# Side-chain replacements in a nanobody against a DUF2007 protein

The target was a DUF2007 domain-containing protein from Clostridia, possibly one domain of a longer chain. Its site combined a β-strand and neighbouring loops with a helical surface of leucines and charged residues.

Target sequence: MEWVKLASVRNDLEADLLGGLLDGEGIPVQKKYPRAGQYLKVFLGPVVEVEVWVPVARKEEARRVLEVFLDANPS

Starting nanobody (VHH): EVQLVESGGGLVQPGGSLRLSCAASGYTLLDLTLGWYRQAPGKGREFVAAIDYDGSANYADSVKGRFTISRDNSKNTVYLQMNSLRAEDTAVYYCAASLFADDPPRYWGQGTQVTVSS

In silico complex, binder last:
């Protein structure tokens, strides 16, 4: 199974909300913390880059979920 | 909501330089593709430059070698350094943001006027 990055988000809360929507559509999800995230998260405060990854085969479906997520949470 | 605010426009002589800035705020995504478009009077809006989150930049042929796009991810700010300005560079310059590098812009700024005149 080949994976592609869907998006990078500012914090775990946003990543978990997006991940929940993807999971609700049956799209597998992985989170990655590309910048030594656990140590930096604790040391540098709440801003943590979280990458959300999906299977390549589901990329276009996942992009539509992301657009819906952003429209429902317009920030 | 995503807000894009441009600054740095003005009046400059041919051959001169300006640096545009665009501050992005109110967004969840870190990895928006940021860019600049321009619109001269009576013409359509045209692509100038774009830069993705990893720093990869693309330019319109008409500005290559004269304009440089850059970004400061810690400030959520994109810059356009414009050198060797010409009269045909006169336009309103718009900051723009796209969800994906291969998509048209989803968010637009209000624009800043750049005028190149003797």
């Amino acid at each position: 199974m080949e994976w592609v990055k869907l998006a990078s988000v500012r914090n775990d809360l946003e990543a978990d909300l997006l991940g929940g929507l993807l999971d609700g559509e049956g799209i597998p999800v992985q989170k990655k913390y590309p910048r030594a995230g656990q140590y930096l998260k604790v040391f540098l405060g709440p801003v943590v880059e979280v990458e959300v990854w999906v299977p390549v085969a589901r990329k276009e479906e996942a992009r539509r979920v992301l657009e819906v997520f952003l429209d429902a949470n317009p920030s | 909501e995503v807000q894009l605010v441009e600054s740095g426009g003005g009046l400059v002589q041919p051959g001169g330089s300006l640096r545009l800035s665009c501050a992005a705020s109110g967004y969840t995504l870190l990895d928006l593709t940021l860019g600049w478009y321009r619109q001269a009077p009576g013409k359509g809006r045209e692509f100038v430059a774009a830069i993705d989150y990893d720093g990869s930049a693309n330019y319109a042929d008409s500005v290559k070698g004269r304009f440089t796009i850059s970004r400061d991810n810690s400030k959520n700010t994109v810059y356009l350094q414009m050198n060797s300005l010409r009269a045909e560079d006169t336009a309103v310059y718009y900051c723009a943001a796209s969800l994906f590098a291969d998509d048209p812009p989803r968010y637009w700024g209000q624009g800043t006027q750049v005028t190149v005149s003797s």

All structures were predicted, and every outcome came from comparing computed interfaces, with nothing measured. Numbering is sequential along each chain, without an antibody scheme.

At the start, the binder's CDR1 lay along target residues Ala7 to Arg10, while CDR3 met the target helix from Arg63 to Asp71. Each candidate was made from the best design so far, the template, and compared with it.

## p.Leu29His and p.Arg106Lys

Together, p.Leu29His in CDR1 and p.Arg106Lys in CDR3 were predicted to be damaging. In the template, Leu29 rested against target Leu66 and Leu70, and Arg106 formed a salt bridge with target Asp71. The candidate could not be placed reliably. Histidine may have been too polar for the leucines, or lysine a poorer partner for the aspartate, but the two effects were inseparable.

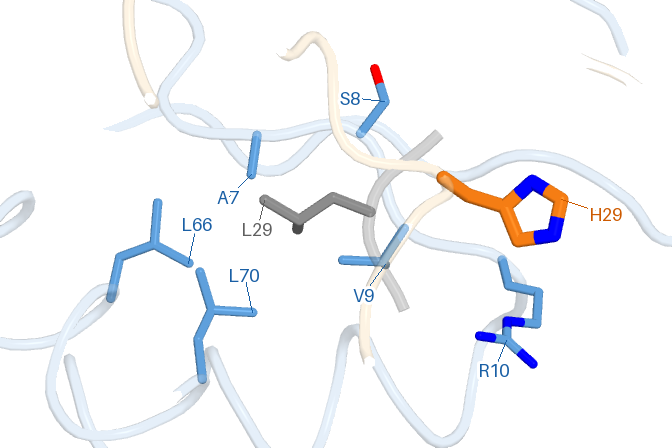
The p.Leu29His replacement near target Leu66 and Leu70, with the old side chain gray, the new one orange and target residues blue. These views use one predicted model apiece and draw its polar contacts as dashes; only those that persist from model to model count as bonds in the text.

## p.Tyr27Glu and p.Leu29Ile

The CDR1 pair p.Tyr27Glu and p.Leu29Ile was predicted to be strongly advantageous, and this candidate became the template. Binder Tyr27 had made a backbone hydrogen bond to target Arg10, which Glu27 only grazed. Ile29 retained the contacts with target Leu66 and Leu70 and added Ala7, so its branched shape may have fitted better between strand and helix.

Elsewhere, binder Glu1 gained a backbone hydrogen bond to target Ser75, and binder Thr28 and Arg106 both reached target Leu70. Neither replacement could be credited alone.

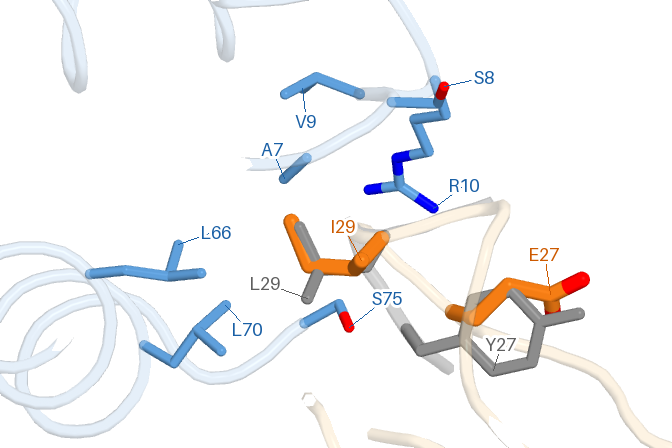
The p.Tyr27Glu and p.Leu29Ile replacements with target Ala7, Arg10, Leu66 and Leu70.

## p.Phe100Met

In CDR3, p.Phe100Met was predicted to be damaging. The phenyl ring had lain against target Leu6, Arg63 and Leu66, whereas methionine met Lys59 and Arg63 and left both leucines. The salt bridge from binder Asp102 to target Arg63 and the bond from binder Glu1 to target Ser75 also went, as did a like-charge approach between binder Asp103 and target Glu67. A flexible chain probably filled this patch less well than a flat ring.

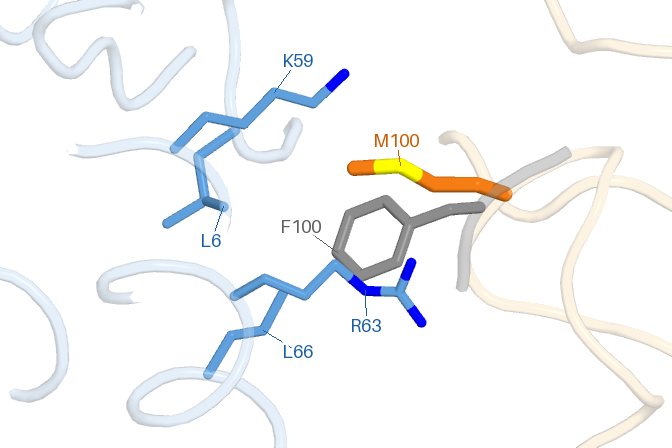
The p.Phe100Met replacement among target Leu6, Lys59, Arg63 and Leu66.

## p.Glu27Trp and p.Phe100Tyr

The prediction for p.Glu27Trp with p.Phe100Tyr was severely damaging. Binder Trp27 made a backbone hydrogen bond to target Arg10. Tyr100 stayed against target Arg63 and bonded to its backbone, but lost Leu6 and Leu66. The binder also gave up the Asp102 salt bridge and the contact of Arg106 with target Leu70. The hydroxyl may have drawn the ring off the leucines, although the bulky tryptophan could have contributed.

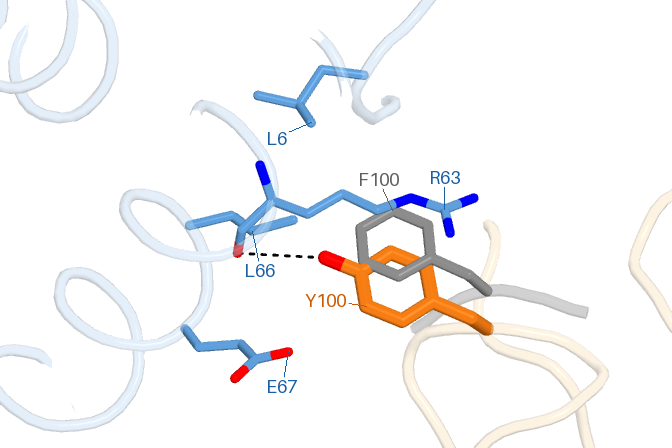
The p.Phe100Tyr replacement beside target Leu6, Arg63, Leu66 and Glu67.

## p.Leu30Phe and p.Asp31Tyr

Introducing p.Leu30Phe and p.Asp31Tyr into CDR1 was predicted to be highly damaging. Binder Leu30 had paired its backbone with target Ser8 and contacted Val9, Arg10 and Glu49. Binder Asp31 had formed a salt bridge with target Lys5 and a hydrogen bond to the Ser8 backbone.

In the candidate the pose shifted: Tyr31 took over the former contacts of Leu30, while Phe30 moved to target Ala7, Val9, Leu18 and Leu70. Backbone pairing with target Arg10 passed from binder Thr28 to Ile29. The loop had apparently slipped by one residue, and the Lys5 salt bridge was gone.

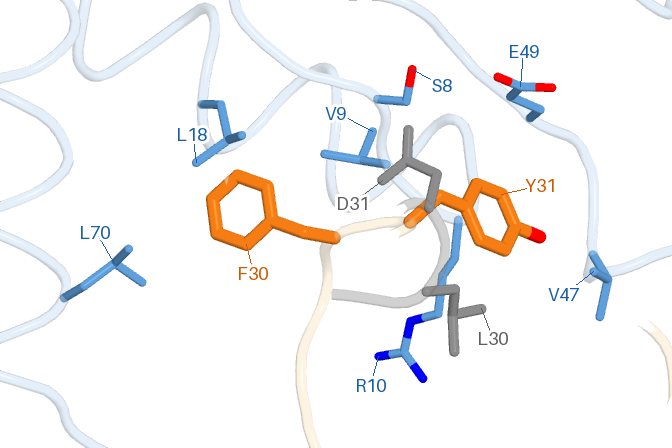
The p.Leu30Phe and p.Asp31Tyr replacements near target Ser8, Arg10, Leu18 and Glu49, with the old binder laid onto the new pose.

## p.Tyr53Arg

The CDR2 replacement p.Tyr53Arg was predicted to be advantageous and was carried forward. Tyrosine had only brushed target Arg35 and Glu49, whereas arginine formed a salt bridge with Glu49. Its long, positively charged side chain seemed to turn a marginal position into a useful one.

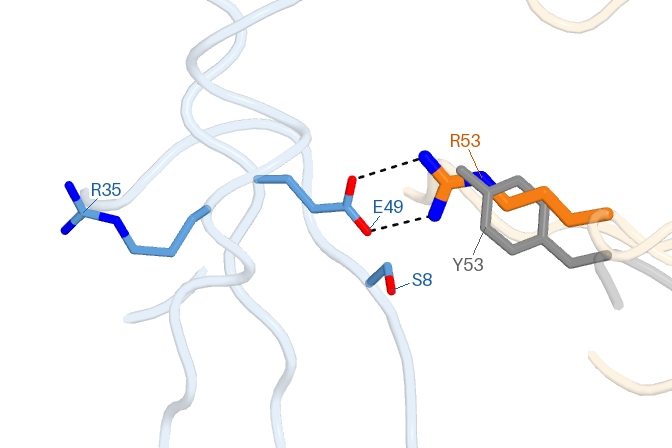
The p.Tyr53Arg replacement with target Ser8, Arg35 and Glu49.

## p.Thr28Met

On its own, p.Thr28Met in CDR1 was predicted to be tolerated, with essentially no change, so the template kept threonine. Both residues paired their backbone with target Arg10 and lay against Glu14 and Leu70. Methionine also reached target Phe69, but the added contact brought no evident benefit.

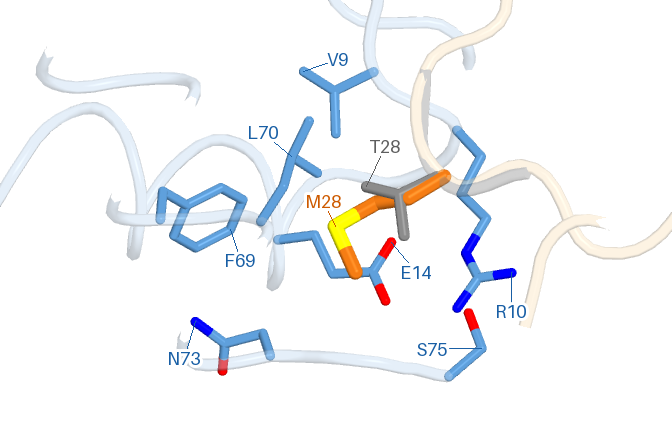
The p.Thr28Met replacement near target Arg10, Glu14, Phe69 and Leu70.

## p.Asp103Lys

Reversing a CDR3 charge with p.Asp103Lys was predicted to be severely damaging. Binder Asp103 had sat near the like charge of target Glu67, so lysine might have seemed a natural partner, yet no dependable binding geometry emerged. Repulsion from nearby target Arg63 was one possible cause, though there were no new contacts to confirm it.

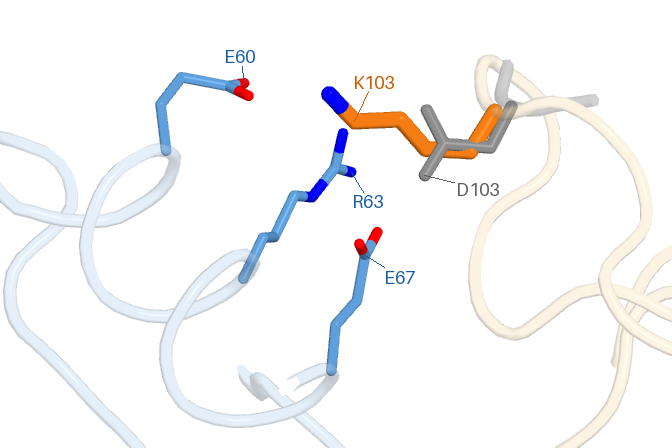
The p.Asp103Lys candidate laid onto the template's pose, beside target Glu60, Arg63 and Glu67.

## p.Asp31Glu and p.Phe100Tyr

The chemically conservative pair p.Asp31Glu and p.Phe100Tyr came out as strongly damaging in the prediction. The binder's position became uncertain. An extra methylene could have spoiled the fit of binder Asp31 to target Lys5 and Ser8, while tyrosine again brought a hydroxyl toward target Leu6 and Leu66. Either or both could have been responsible.

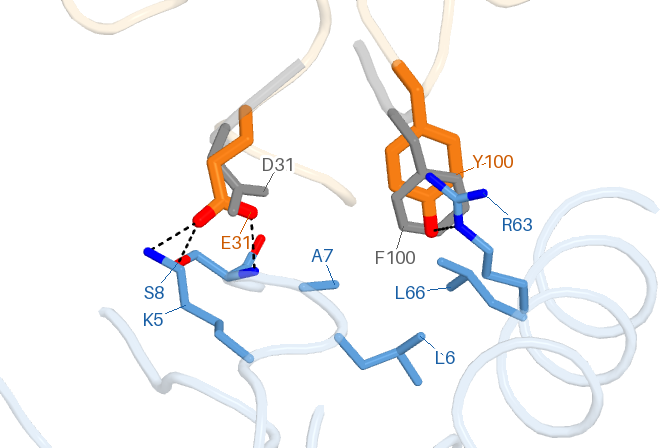
The p.Asp31Glu and p.Phe100Tyr replacements with target Lys5, Leu6, Ser8, Arg63 and Leu66.

## p.Thr28Met and p.Asp103Ser

Combining p.Thr28Met with p.Asp103Ser was predicted to be advantageous, and both entered the template. Binder Met28 preserved the backbone pairing with target Arg10 and contacted Glu14, Phe69, Leu70 and Asn73. Binder Ser103 removed the like charge beside target Glu67 and only skimmed Arg63.

Since methionine alone had been neutral on the same template, the gain probably came from serine, by itself or in concert with Met28. A small, uncharged residue may suit a spot where aspartate would repel target Glu67 and lysine could repel Arg63.

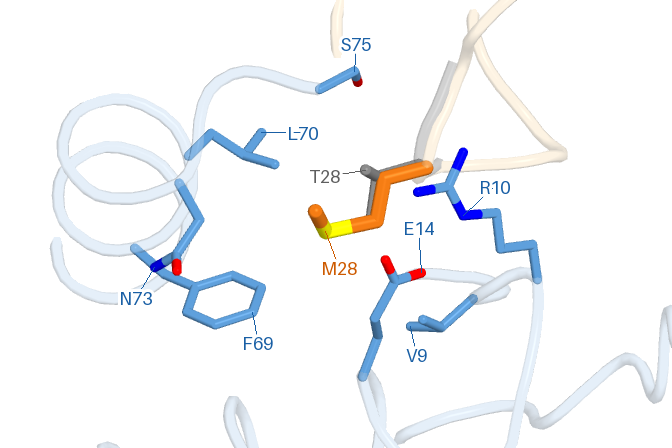
The p.Thr28Met replacement among target Arg10, Glu14, Phe69, Leu70 and Asn73.

## p.Phe100Ile

The single replacement p.Phe100Ile was predicted to be highly damaging. Phenylalanine had spanned target Leu6, Arg63 and Leu66, but with isoleucine the complex had no trustworthy arrangement. Hydrophobicity alone appeared insufficient, perhaps because a shorter, β-branched side chain could not cover the same surface.

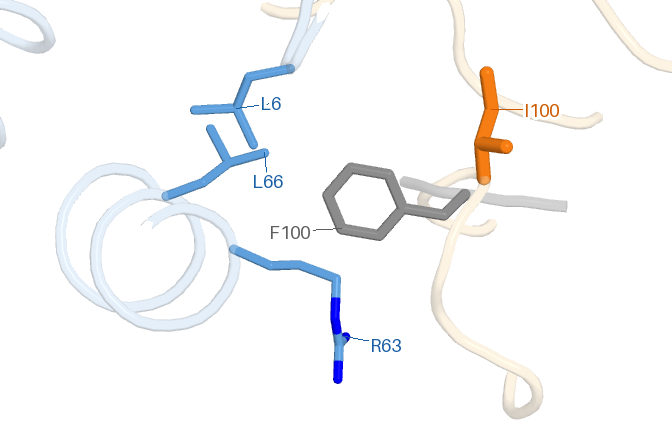
The p.Phe100Ile replacement beside target Leu6, Arg63 and Leu66.

## p.Phe100Leu

At the same position, p.Phe100Leu was predicted to be severely damaging. Leucine kept contact with target Arg63 but missed Leu6 and Leu66. A backbone hydrogen bond to target Arg10, which binder Glu27 made in this template, also disappeared. As with methionine, the loss suggested that the ring's reach to both leucines mattered.

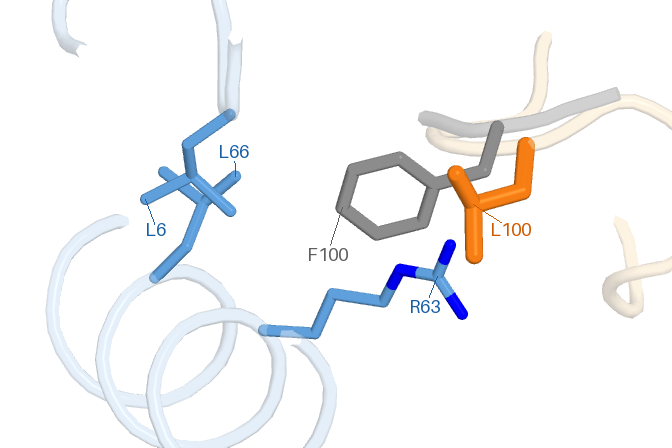
The p.Phe100Leu replacement with target Leu6, Arg63 and Leu66.

## p.Met28Asn and p.Asp102Ser

For p.Met28Asn with p.Asp102Ser, the predicted effect was strongly damaging. The candidate could not be positioned with any certainty. Asparagine offered less nonpolar surface than methionine for target Phe69 and Leu70, and serine could not reproduce the salt bridge from binder Asp102 to target Arg63. How much each contributed remained unresolved.

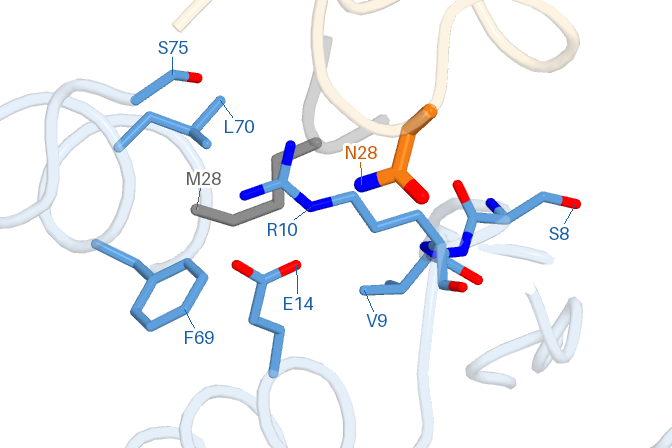
The p.Met28Asn replacement laid onto the template's pose, near target Arg10, Glu14, Phe69 and Leu70.

## p.Asp31Asn and p.Arg106Phe

The candidate carrying p.Asp31Asn and p.Arg106Phe was predicted to be highly damaging to the interface. In the template, Asp31 paired with target Lys5, while Arg106 paired with target Asp71 and leaned on Leu70. No reliable complex was obtained. Removing the charges for salt bridges on both strand and helix was a plausible cause, though neither loss was examined alone.

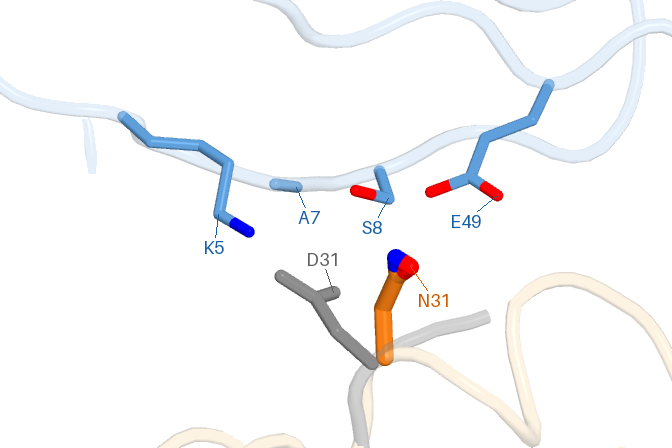
The p.Asp31Asn replacement laid onto the template's pose, with target Lys5, Ala7, Ser8 and Glu49.

## p.Gly26Arg and p.Leu99Lys

Adding positive charges through p.Gly26Arg and p.Leu99Lys was predicted to be severely damaging. Binder Gly26 had made a backbone hydrogen bond to target Ser75, and binder Leu99 had nestled against target Leu66, Glu67 and Leu70. The new binding mode was unclear. Lysine may have forced a charge against the leucines, or arginine may have restricted a backbone conformation available to glycine.

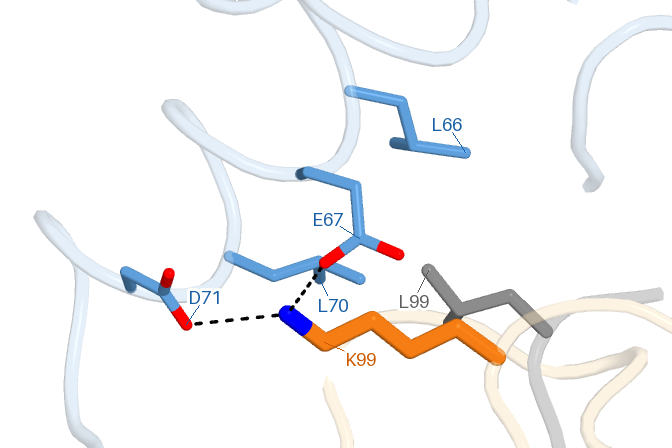
The p.Leu99Lys replacement near target Leu66, Glu67, Leu70 and Asp71.

## p.Leu30Met and p.Phe100Ala

Pairing p.Leu30Met with p.Phe100Ala was predicted to be strongly damaging. Binder Met30 retained the leucine's backbone pairing and contacts and added target Val47. Ala100, however, lost target Leu6 and Leu66 and scarcely reached Arg63, while binder Met28 came away from target Leu70. The earlier single replacements made loss of the ring the likelier cause, although Met30 was never assessed separately.

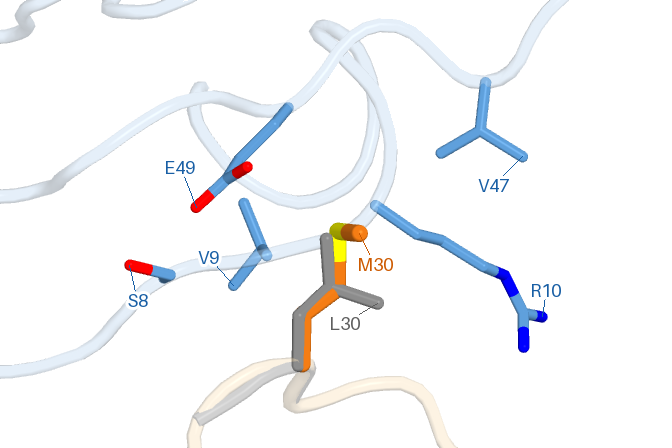
The p.Leu30Met replacement with target Ser8, Val9, Arg10, Val47 and Glu49.

## The resulting design and the target's preferences

The best design carried p.Tyr27Glu, p.Thr28Met, p.Leu29Ile, p.Tyr53Arg and p.Asp103Ser. Together these were predicted to be strongly advantageous over the start, and the interface was modelled with confidence.

Final sequence: EVQLVESGGGLVQPGGSLRLSCAASGEMILDLTLGWYRQAPGKGREFVAAIDRDGSANYADSVKGRFTISRDNSKNTVYLQMNSLRAEDTAVYYCAASLFADSPPRYWGQGTQVTVSS

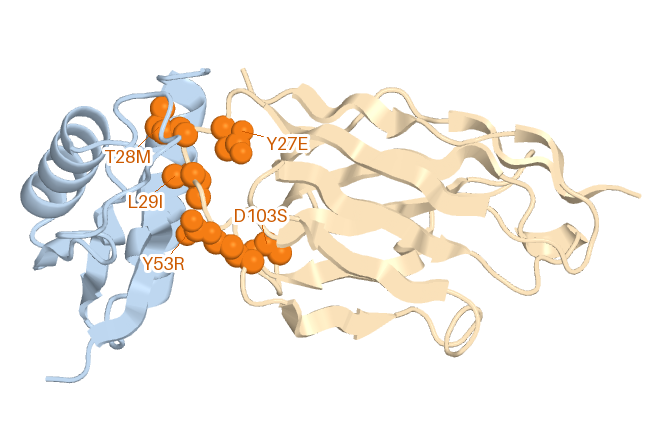
The whole final complex, with the target pale blue, the binder pale orange and side chains that differ from the start as orange spheres.

Along the strand, the predictions favored a CDR1 held in register, with binder Met28 and Leu30 pairing their backbones with target Arg10 and Ser8, and the short, acidic Asp31 meeting target Lys5. Binder position 28 accepted threonine or methionine. Hydrophobic Ile29, favored together with Glu27, lay between target Ala7 and Leu70. In CDR2, Arg53 supplied a positive partner for target Glu49, despite the nearby target Arg35.

On the helix, the clearest preference was for phenylalanine at binder position 100, the only residue tried there that was seen to reach target Leu6 and Leu66. The favored design also kept nonpolar Leu99, salt bridges from Asp102 and Arg106 to target Arg63 and Asp71, and a small, neutral residue at 103.

The predictions argued directly against aliphatic residues at binder position 100 and lysine at 103. On the weaker evidence of paired replacements, they also discouraged aromatic residues at 30 and 31, polar or charged groups facing the target's leucines, and removal of the charges that formed salt bridges.